Student: An exposed phenylalanine sits on a helix of this target, an acetyltransferase domain containing protein. How does a 93-residue minibinder approach it?

The target is: MEKVLTFRPVTVAEVFGAPDADTLISEYMAESGNPFLPQKPNVEYYRKAEESGAFHVIGAFSGERLVGFGSFVLTVIPHYSTVTASVESVFLLKEFRRGAAGFRLINAISQAAKDAGASGIYWGCRSGSRLETLFERVPRFTRMNTVFYEALA

The starting binder is: HNLKLSEEQREKIREQIKILKKYVSRSDDKKANLFLEMFIDLFEEPLENYGLVTEVQKDEIKTIATVLLKLFKDNPEVVKAVNEMMDIVNSAQ

Backbone model:
């Protein structure tokens, strides 16, 4: 019985090598993927970005089972000499989306970004999602932008 | 800096959770229910782990309590329960 999730840094290799990796990645891509782009993660790009310190992954665990993850990219804004994080993914398997699990994952991602030197973090979410509800009501989050996608081919 | 809740404090928190659970099932506002469920869930580990509350858990509890007090400002029973739970968390060693 897995009552409480735990969160820790993980590598790209750990995520793609987890026992449930196929299910985890497949469900994430189906739910969060851009329908205008190929559904094929560039694992080598992630590994190289990870090696450089720019890409970070936080795993969510139920016991020893990886049941979710979050990731972010660090960028330097040269004009301000500032490091910020841009969240690439936030995902939990559906059966683990109860109570405060999502909120705790968000907090773990924020802490990891802060520990990695980011002074701020950009979050994205689907309109109408539970995650948007959290960002709207929790005072430390500020709504800033709407993002639009344009296909160029 | 962790906090430790006494048995008496834990029992008082359980009593308030029972009150809050009434409003999880009675509220037709899905957003408010989300935060009630989150708040209740944040106490699960402390109650099962002999009252230990980490600084991270304390910050999470305070954050969601702030949201609840705003969302349920017109519900004195919810406000009272949340405030009693927070008084306990804030006074614990």
């Amino acid at each position: 019985m897995e009552k409480v999730l735990t969160f820790r840094p993980v590598t790209v290799a750990e995520v793609f090598g987890a026992p449930d990796a196929d299910t985890l990645i497949s469900e994430y891509m189906a739910e969060s993927g851009n329908p205008f782009l190929p559904q094929k993660p560039n694992v080598e790009y992630y590994r190289k970005a990870e090696e450089s310190g720019a890409f970070h992954v936080i795993g969510a665990f139920s016991g020893e089972r990886l049941v979710g993850f979050g990731s972010f990219v660090l960028t330097v804004i040269p004009h301000y000499s500032t490091v910020t994080a841009s969240v690439e993914s936030v995902f939990l398997l559906k059966e683990f989306r109860r109570g405060a699990a999502g909120f705790r994952l968000i907090n773990a991602i924020s802490q990891a970004a802060k520990d990695a030197g980011a002074s701020g973090i950009y979050w994205g979410c689907r309109s109408g999602s539970r995650l948007e509800t959290l960002f709207e009501r929790v005072p430390r989050f500020t709504r800033m932008n709407t993002v639009f996608y344009e296909a160029l081919a | 800096h962790n906090l430790k809740l006494s048995e008496e404090q834990r029992e008082k928190i359980r009593e308030q959770i029972k009150i809050l659970k009434k409003y999880v099932s009675r509220s037709d506002d899905k957003k408010a229910n989300l935060f009630l469920e989150m708040f209740i869930d944040l106490f699960e580990e402390p109650l099962e782990n002999y009252g230990l509350v980490t600084e991270v858990q304390k910050d999470e509890i305070k954050t969601i309590a702030t949201v609840l007090l705003k969302l349920f400002k017109d519900n004195p029973e919810v406000v009272k329960a949340v405030n009693e739970m927070m008084d306990i968390v804030n006074s614990a060693q």

Tutor: That ring is the target's F103. Binder helices 2 and 3 meet it, along with the target's G99–A100 loop and the helix bearing T133, L134 and R137. All structures and effects here come from comparing computed complexes, not from measurement.

Student: If the binder takes the swaps F35→M, L42→I and V67→N, is it stronger or weaker?

Tutor: Far weaker, by prediction, and the mutant has no reliable placement. Originally, F35 and L42 on helix 2 touch target T133, L134, R137 and A100, while V67 on helix 3 meets target R137 and V138. Losing a ring and adding a polar amide may spoil that packing, but no swap is isolated.

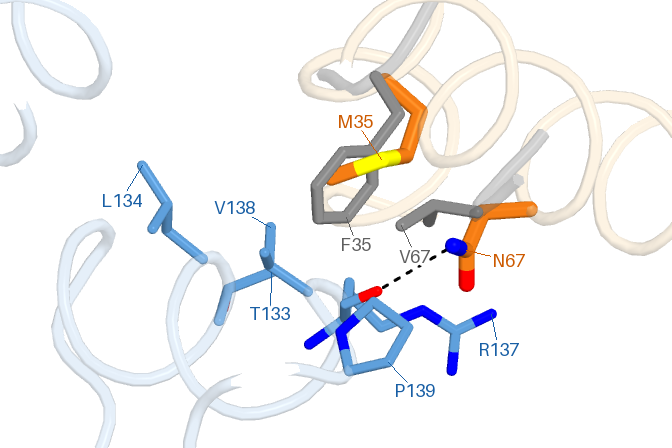
F35→M and V67→N near target T133, L134, R137 and V138, with old side chains gray, new ones orange and target residues blue. Each close-up shows one of several predicted models, with close polar atoms joined by dashes; the text goes by what most predictions agree on, which may be fewer bonds.

Student: Does L34→D, M38→I and E60→Y bind better or worse than the running best, our starting design?

Tutor: Predicted binding drops steeply, and the pose becomes uncertain. On helix 2, L34 rests against target T133 and M38 spans target G99, A100 and F103. On helix 3, E60 touches target F103 and hydrogen-bonds to N107. New charge, branching or bulk could each disturb those fits.

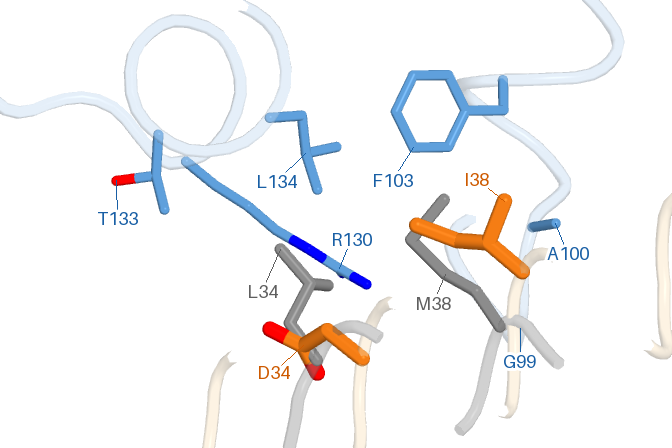
M38→I and L34→D beside target G99, A100, F103, T133 and L134.

Student: Is the mutant with E37→L, M38→K and E45→D bad news?

Tutor: Yes, very bad news for predicted binding, with no dependable pose. Along helix 2, E37 only grazes target G99 and E45 touches target V4. Lysine would bring charge to the nonpolar patch M38 covers, a plausible but unproven cause.

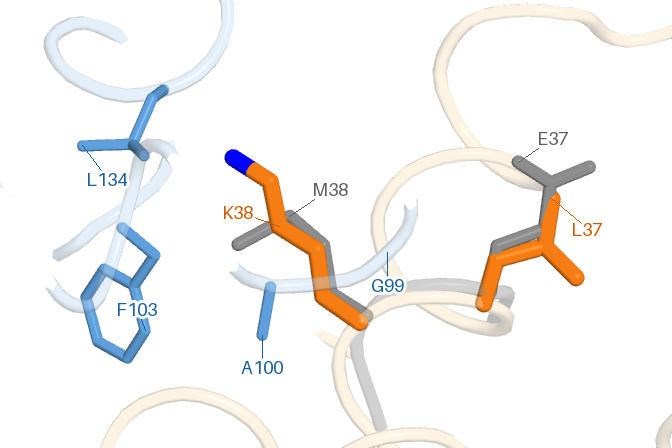
M38→K and E37→L laid onto the earlier pose, near target G99, A100, F103 and L134.

Student: Do K31→R, E37→F and E60→K together improve binding?

Tutor: No, they are a large predicted regression, and the model cannot settle on a complex. K31, on helix 2, has a salt bridge to target E136 that arginine could in principle keep. Reversing the binder's charge at 60, near target R104, or adding a ring at 37 may be costly.

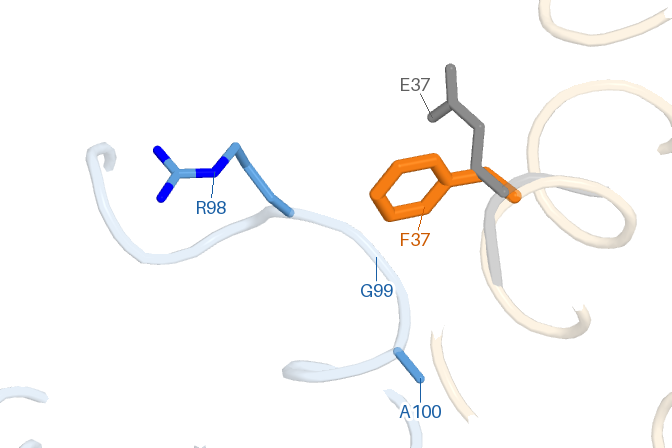
E37→F laid onto the earlier pose, near target R98, G99 and A100.

Student: Does M38→F alone strengthen or weaken the complex?

Tutor: It weakens the modelled complex. The ring keeps methionine's contacts with target G99, A100 and F103, and also reaches L134. Touching more need not mean fitting better: I infer that this spot suits a long, flexible side chain more than a rigid ring.

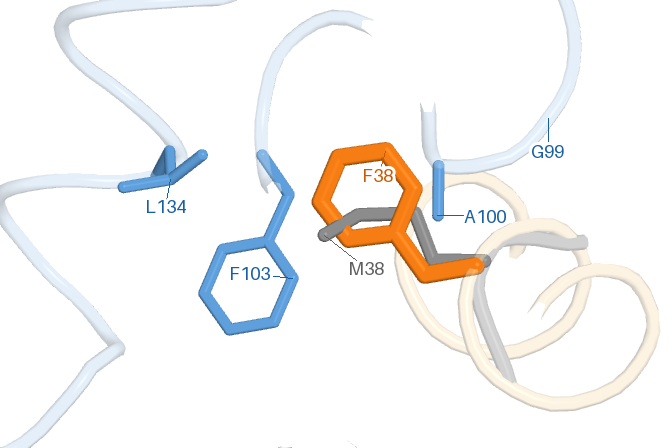
M38→F among target G99, A100, F103 and L134.

Student: Do L34→T, E37→V and E60→P make it bind better?

Tutor: No, predicted binding is far worse, with no trustworthy pose. Threonine offers target T133 less nonpolar surface than leucine. Proline cannot make glutamate's side-chain hydrogen bond to target N107 and may distort helix 3. The blame cannot be divided.

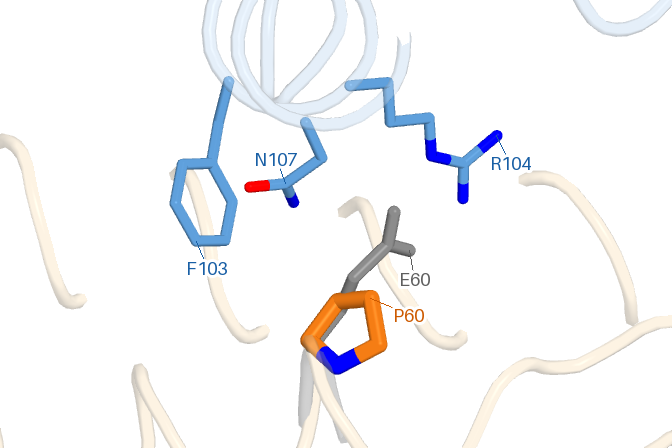
E60→P near target F103, R104 and N107.

Student: With I88→T, would you call the binder stronger or weaker?

Tutor: Neither; the prediction is comparable to before. This helix 4 position makes no lasting target contact with either side chain. The starting design remains the running best.

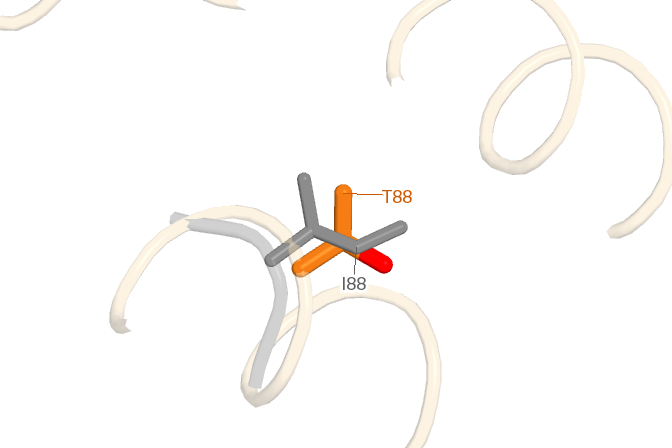
I88→T, with no target residue close enough to show.

Student: Does the K31→D mutant bind better or worse than the running best?

Tutor: Better, by prediction, so it becomes the running best. Lysine touches target T133 and pairs with E136; aspartate keeps T133 and forms a salt bridge with R137 instead. Binder F35 also gains contact with target V138. A short acid apparently suits this end of helix 2, perhaps by securing the arginine beside F35.

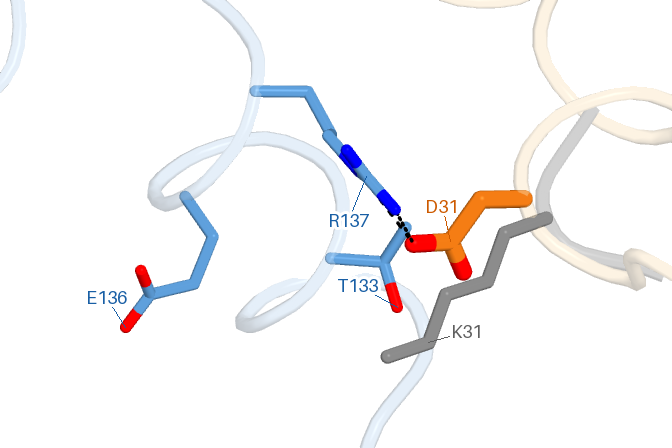
K31→D beside target T133, E136 and R137.

Student: Is adding N33→K, L34→M and E45→I bad news?

Tutor: No, it is good news for predicted binding, and all three join the running best. On helix 2, M34 reaches target R130 and L134 as well as leucine's partner, T133. Where E45 merely brushes target V4, I45 lies against V4 and R104. Binder L42 also gains target F103. Position 33 makes no stable contact either way. Broader nonpolar packing probably helps, though the credit belongs to the set.

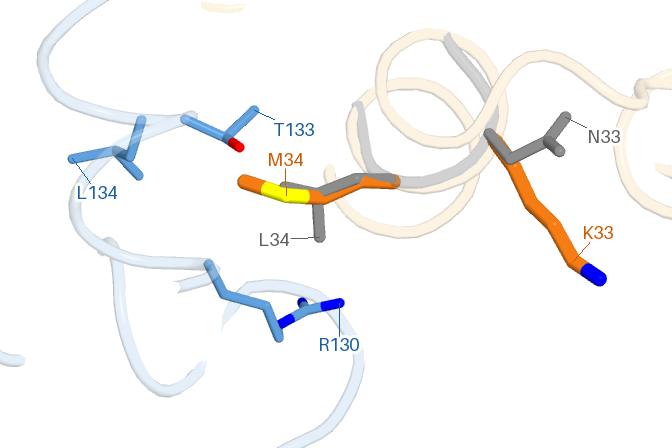
L34→M and N33→K, with target R130, T133 and L134.

Student: Is Q93→N an improvement?

Tutor: No, computed binding is neither better nor worse. Neither amide engages the target from the binder's tail, and the swap is not kept.

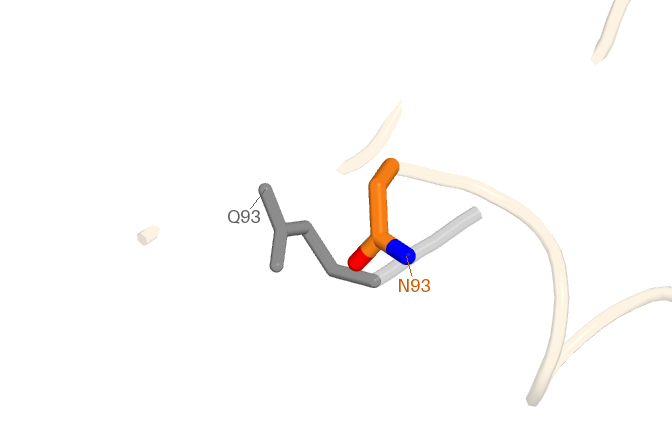
Q93→N, with no target residue in range.

Student: Does D41→W strengthen or weaken the complex?

Tutor: It weakens it in the prediction. D41, on helix 2, sits against target G99 and A100 and hydrogen-bonds to A100's backbone. Tryptophan adds contacts with target R98 and R104 but loses that bond. Binder M38 slips off target G99, and binder L42 off target F103 and R104, although binder E60 gains a salt bridge to R104. The bulky ring seems to disrupt a close fit.

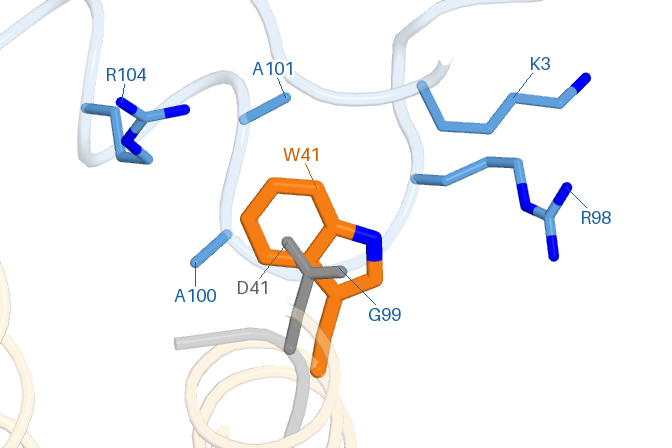
D41→W near target R98, G99, A100 and R104.

Student: Do D31→V, M38→A and L71→N raise binding?

Tutor: No, the mutant is predicted to bind worse. V31 touches target R137 but cannot form aspartate's salt bridge. A38 retains only target A100, losing G99 and F103. On helix 3, N71 scarcely reaches target R137, which leucine lies against. Any of these losses could matter, and a new salt bridge from binder E48 to target K3 does not compensate.

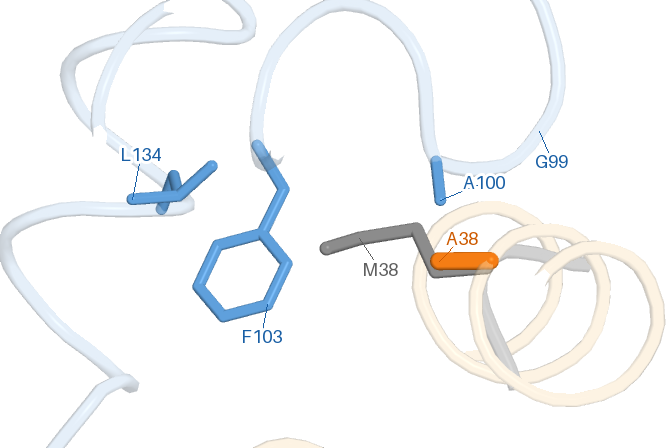
M38→A beside target G99, A100, F103 and L134.

Student: With K4→R, L52→E and L71→M, is the binder stronger or weaker?

Tutor: Neither; it is expected to bind about as before. Binder loop positions 4 and 52 have no persistent target contact, old or new. M71 only skims target R137, suggesting that leucine's closer contact is dispensable here. The running best stays.

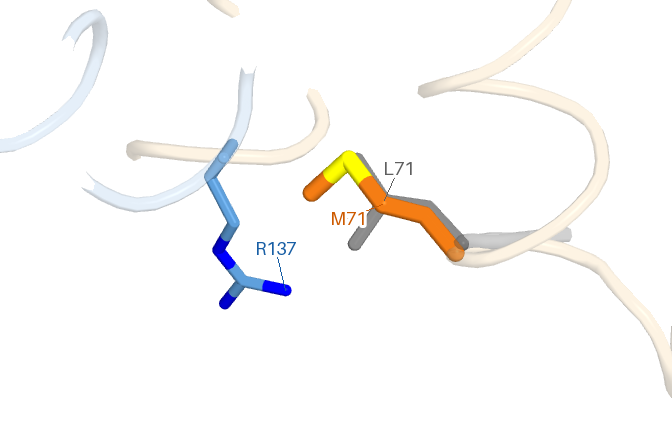
L71→M next to target R137.

Student: Does E37→Q, E60→Q and L71→D bind better or worse than the running best?

Tutor: Worse; predicted binding drops. Q37 grazes target G99 much as glutamate does. Q60 touches target F103 and N107 but lacks the hydrogen bond. D71 trades leucine's packing for a salt bridge with target R137, while binder F35 shifts from target V138 toward T133. The lost bond or the shift may outweigh the new charge pair.

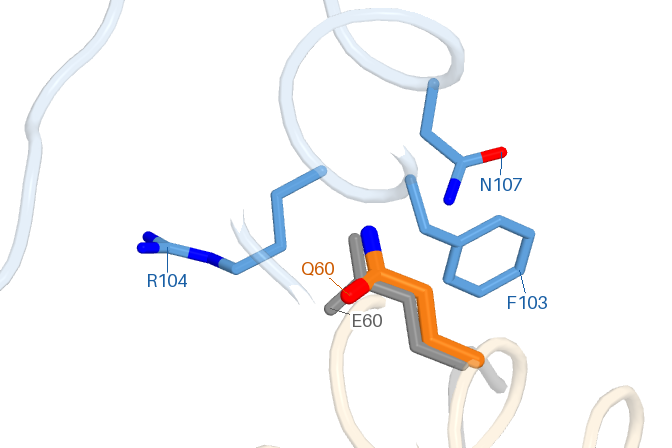
E60→Q near target F103, R104 and N107.

Student: Are H1→S, F39→L and P76→A bad news?

Tutor: No, predicted binding improves, and this mutant becomes the running best. These positions, at the binder's N-terminus, on helix 2 and on helix 4, hold no steady target contact before or after. The contacts do not explain the gain; an effect on the binder's own fold is only a guess.

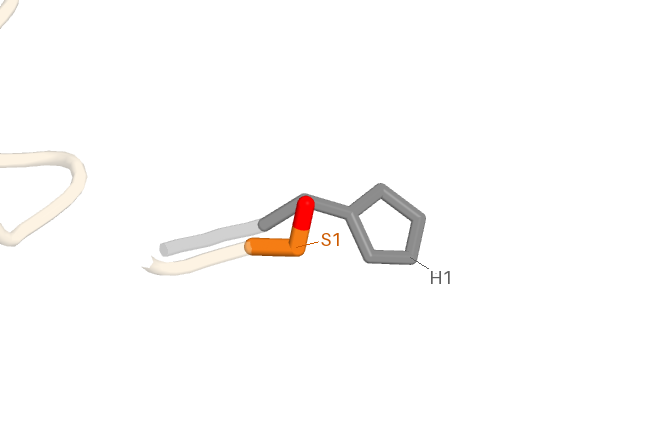
H1→S, with no target residue near enough to appear.

Student: Which design is best overall?

Tutor: That last mutant, carrying H1→S, K31→D, N33→K, L34→M, F39→L, E45→I and P76→A. It is predicted to bind far better than the start, with a confidently modelled interface.

Its sequence is: SNLKLSEEQREKIREQIKILKKYVSRSDDKDAKMFLEMLIDLFEIPLENYGLVTEVQKDEIKTIATVLLKLFKDNAEVVKAVNEMMDIVNSAQ

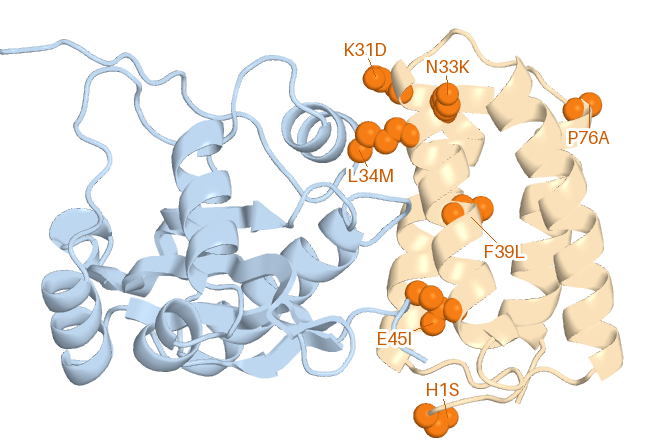
The final complex, with the target pale blue, the binder pale orange and side chains that differ from the start as orange spheres.

Student: So what does this target want from a binder?

Tutor: The predictions favor nonpolar cover around target F103, supplied by binder M38, L42, T63 and I64, with flexible methionine preferred to phenylalanine at 38. Binder M34, F35 and V67 cover the target's surface from R130 to V138, and binder I45 meets target V4 and R104. Support for these comes from grouped swaps or contacts alone, except at 38.

They also favor well-placed acids on the binder: D31 paired with target R137, D41 bonded to the backbone of target A100 and, less certainly, E60 bonded to target N107. Binder E48 pairs with target K3 but is never varied.

They argue against rings at binder positions 38 and 41. More tentatively, avoid shrinking or charging 38 and replacing E60, since every mutant that does so fares worse. An extra contact or salt bridge is no predicted gain if the surrounding fit suffers.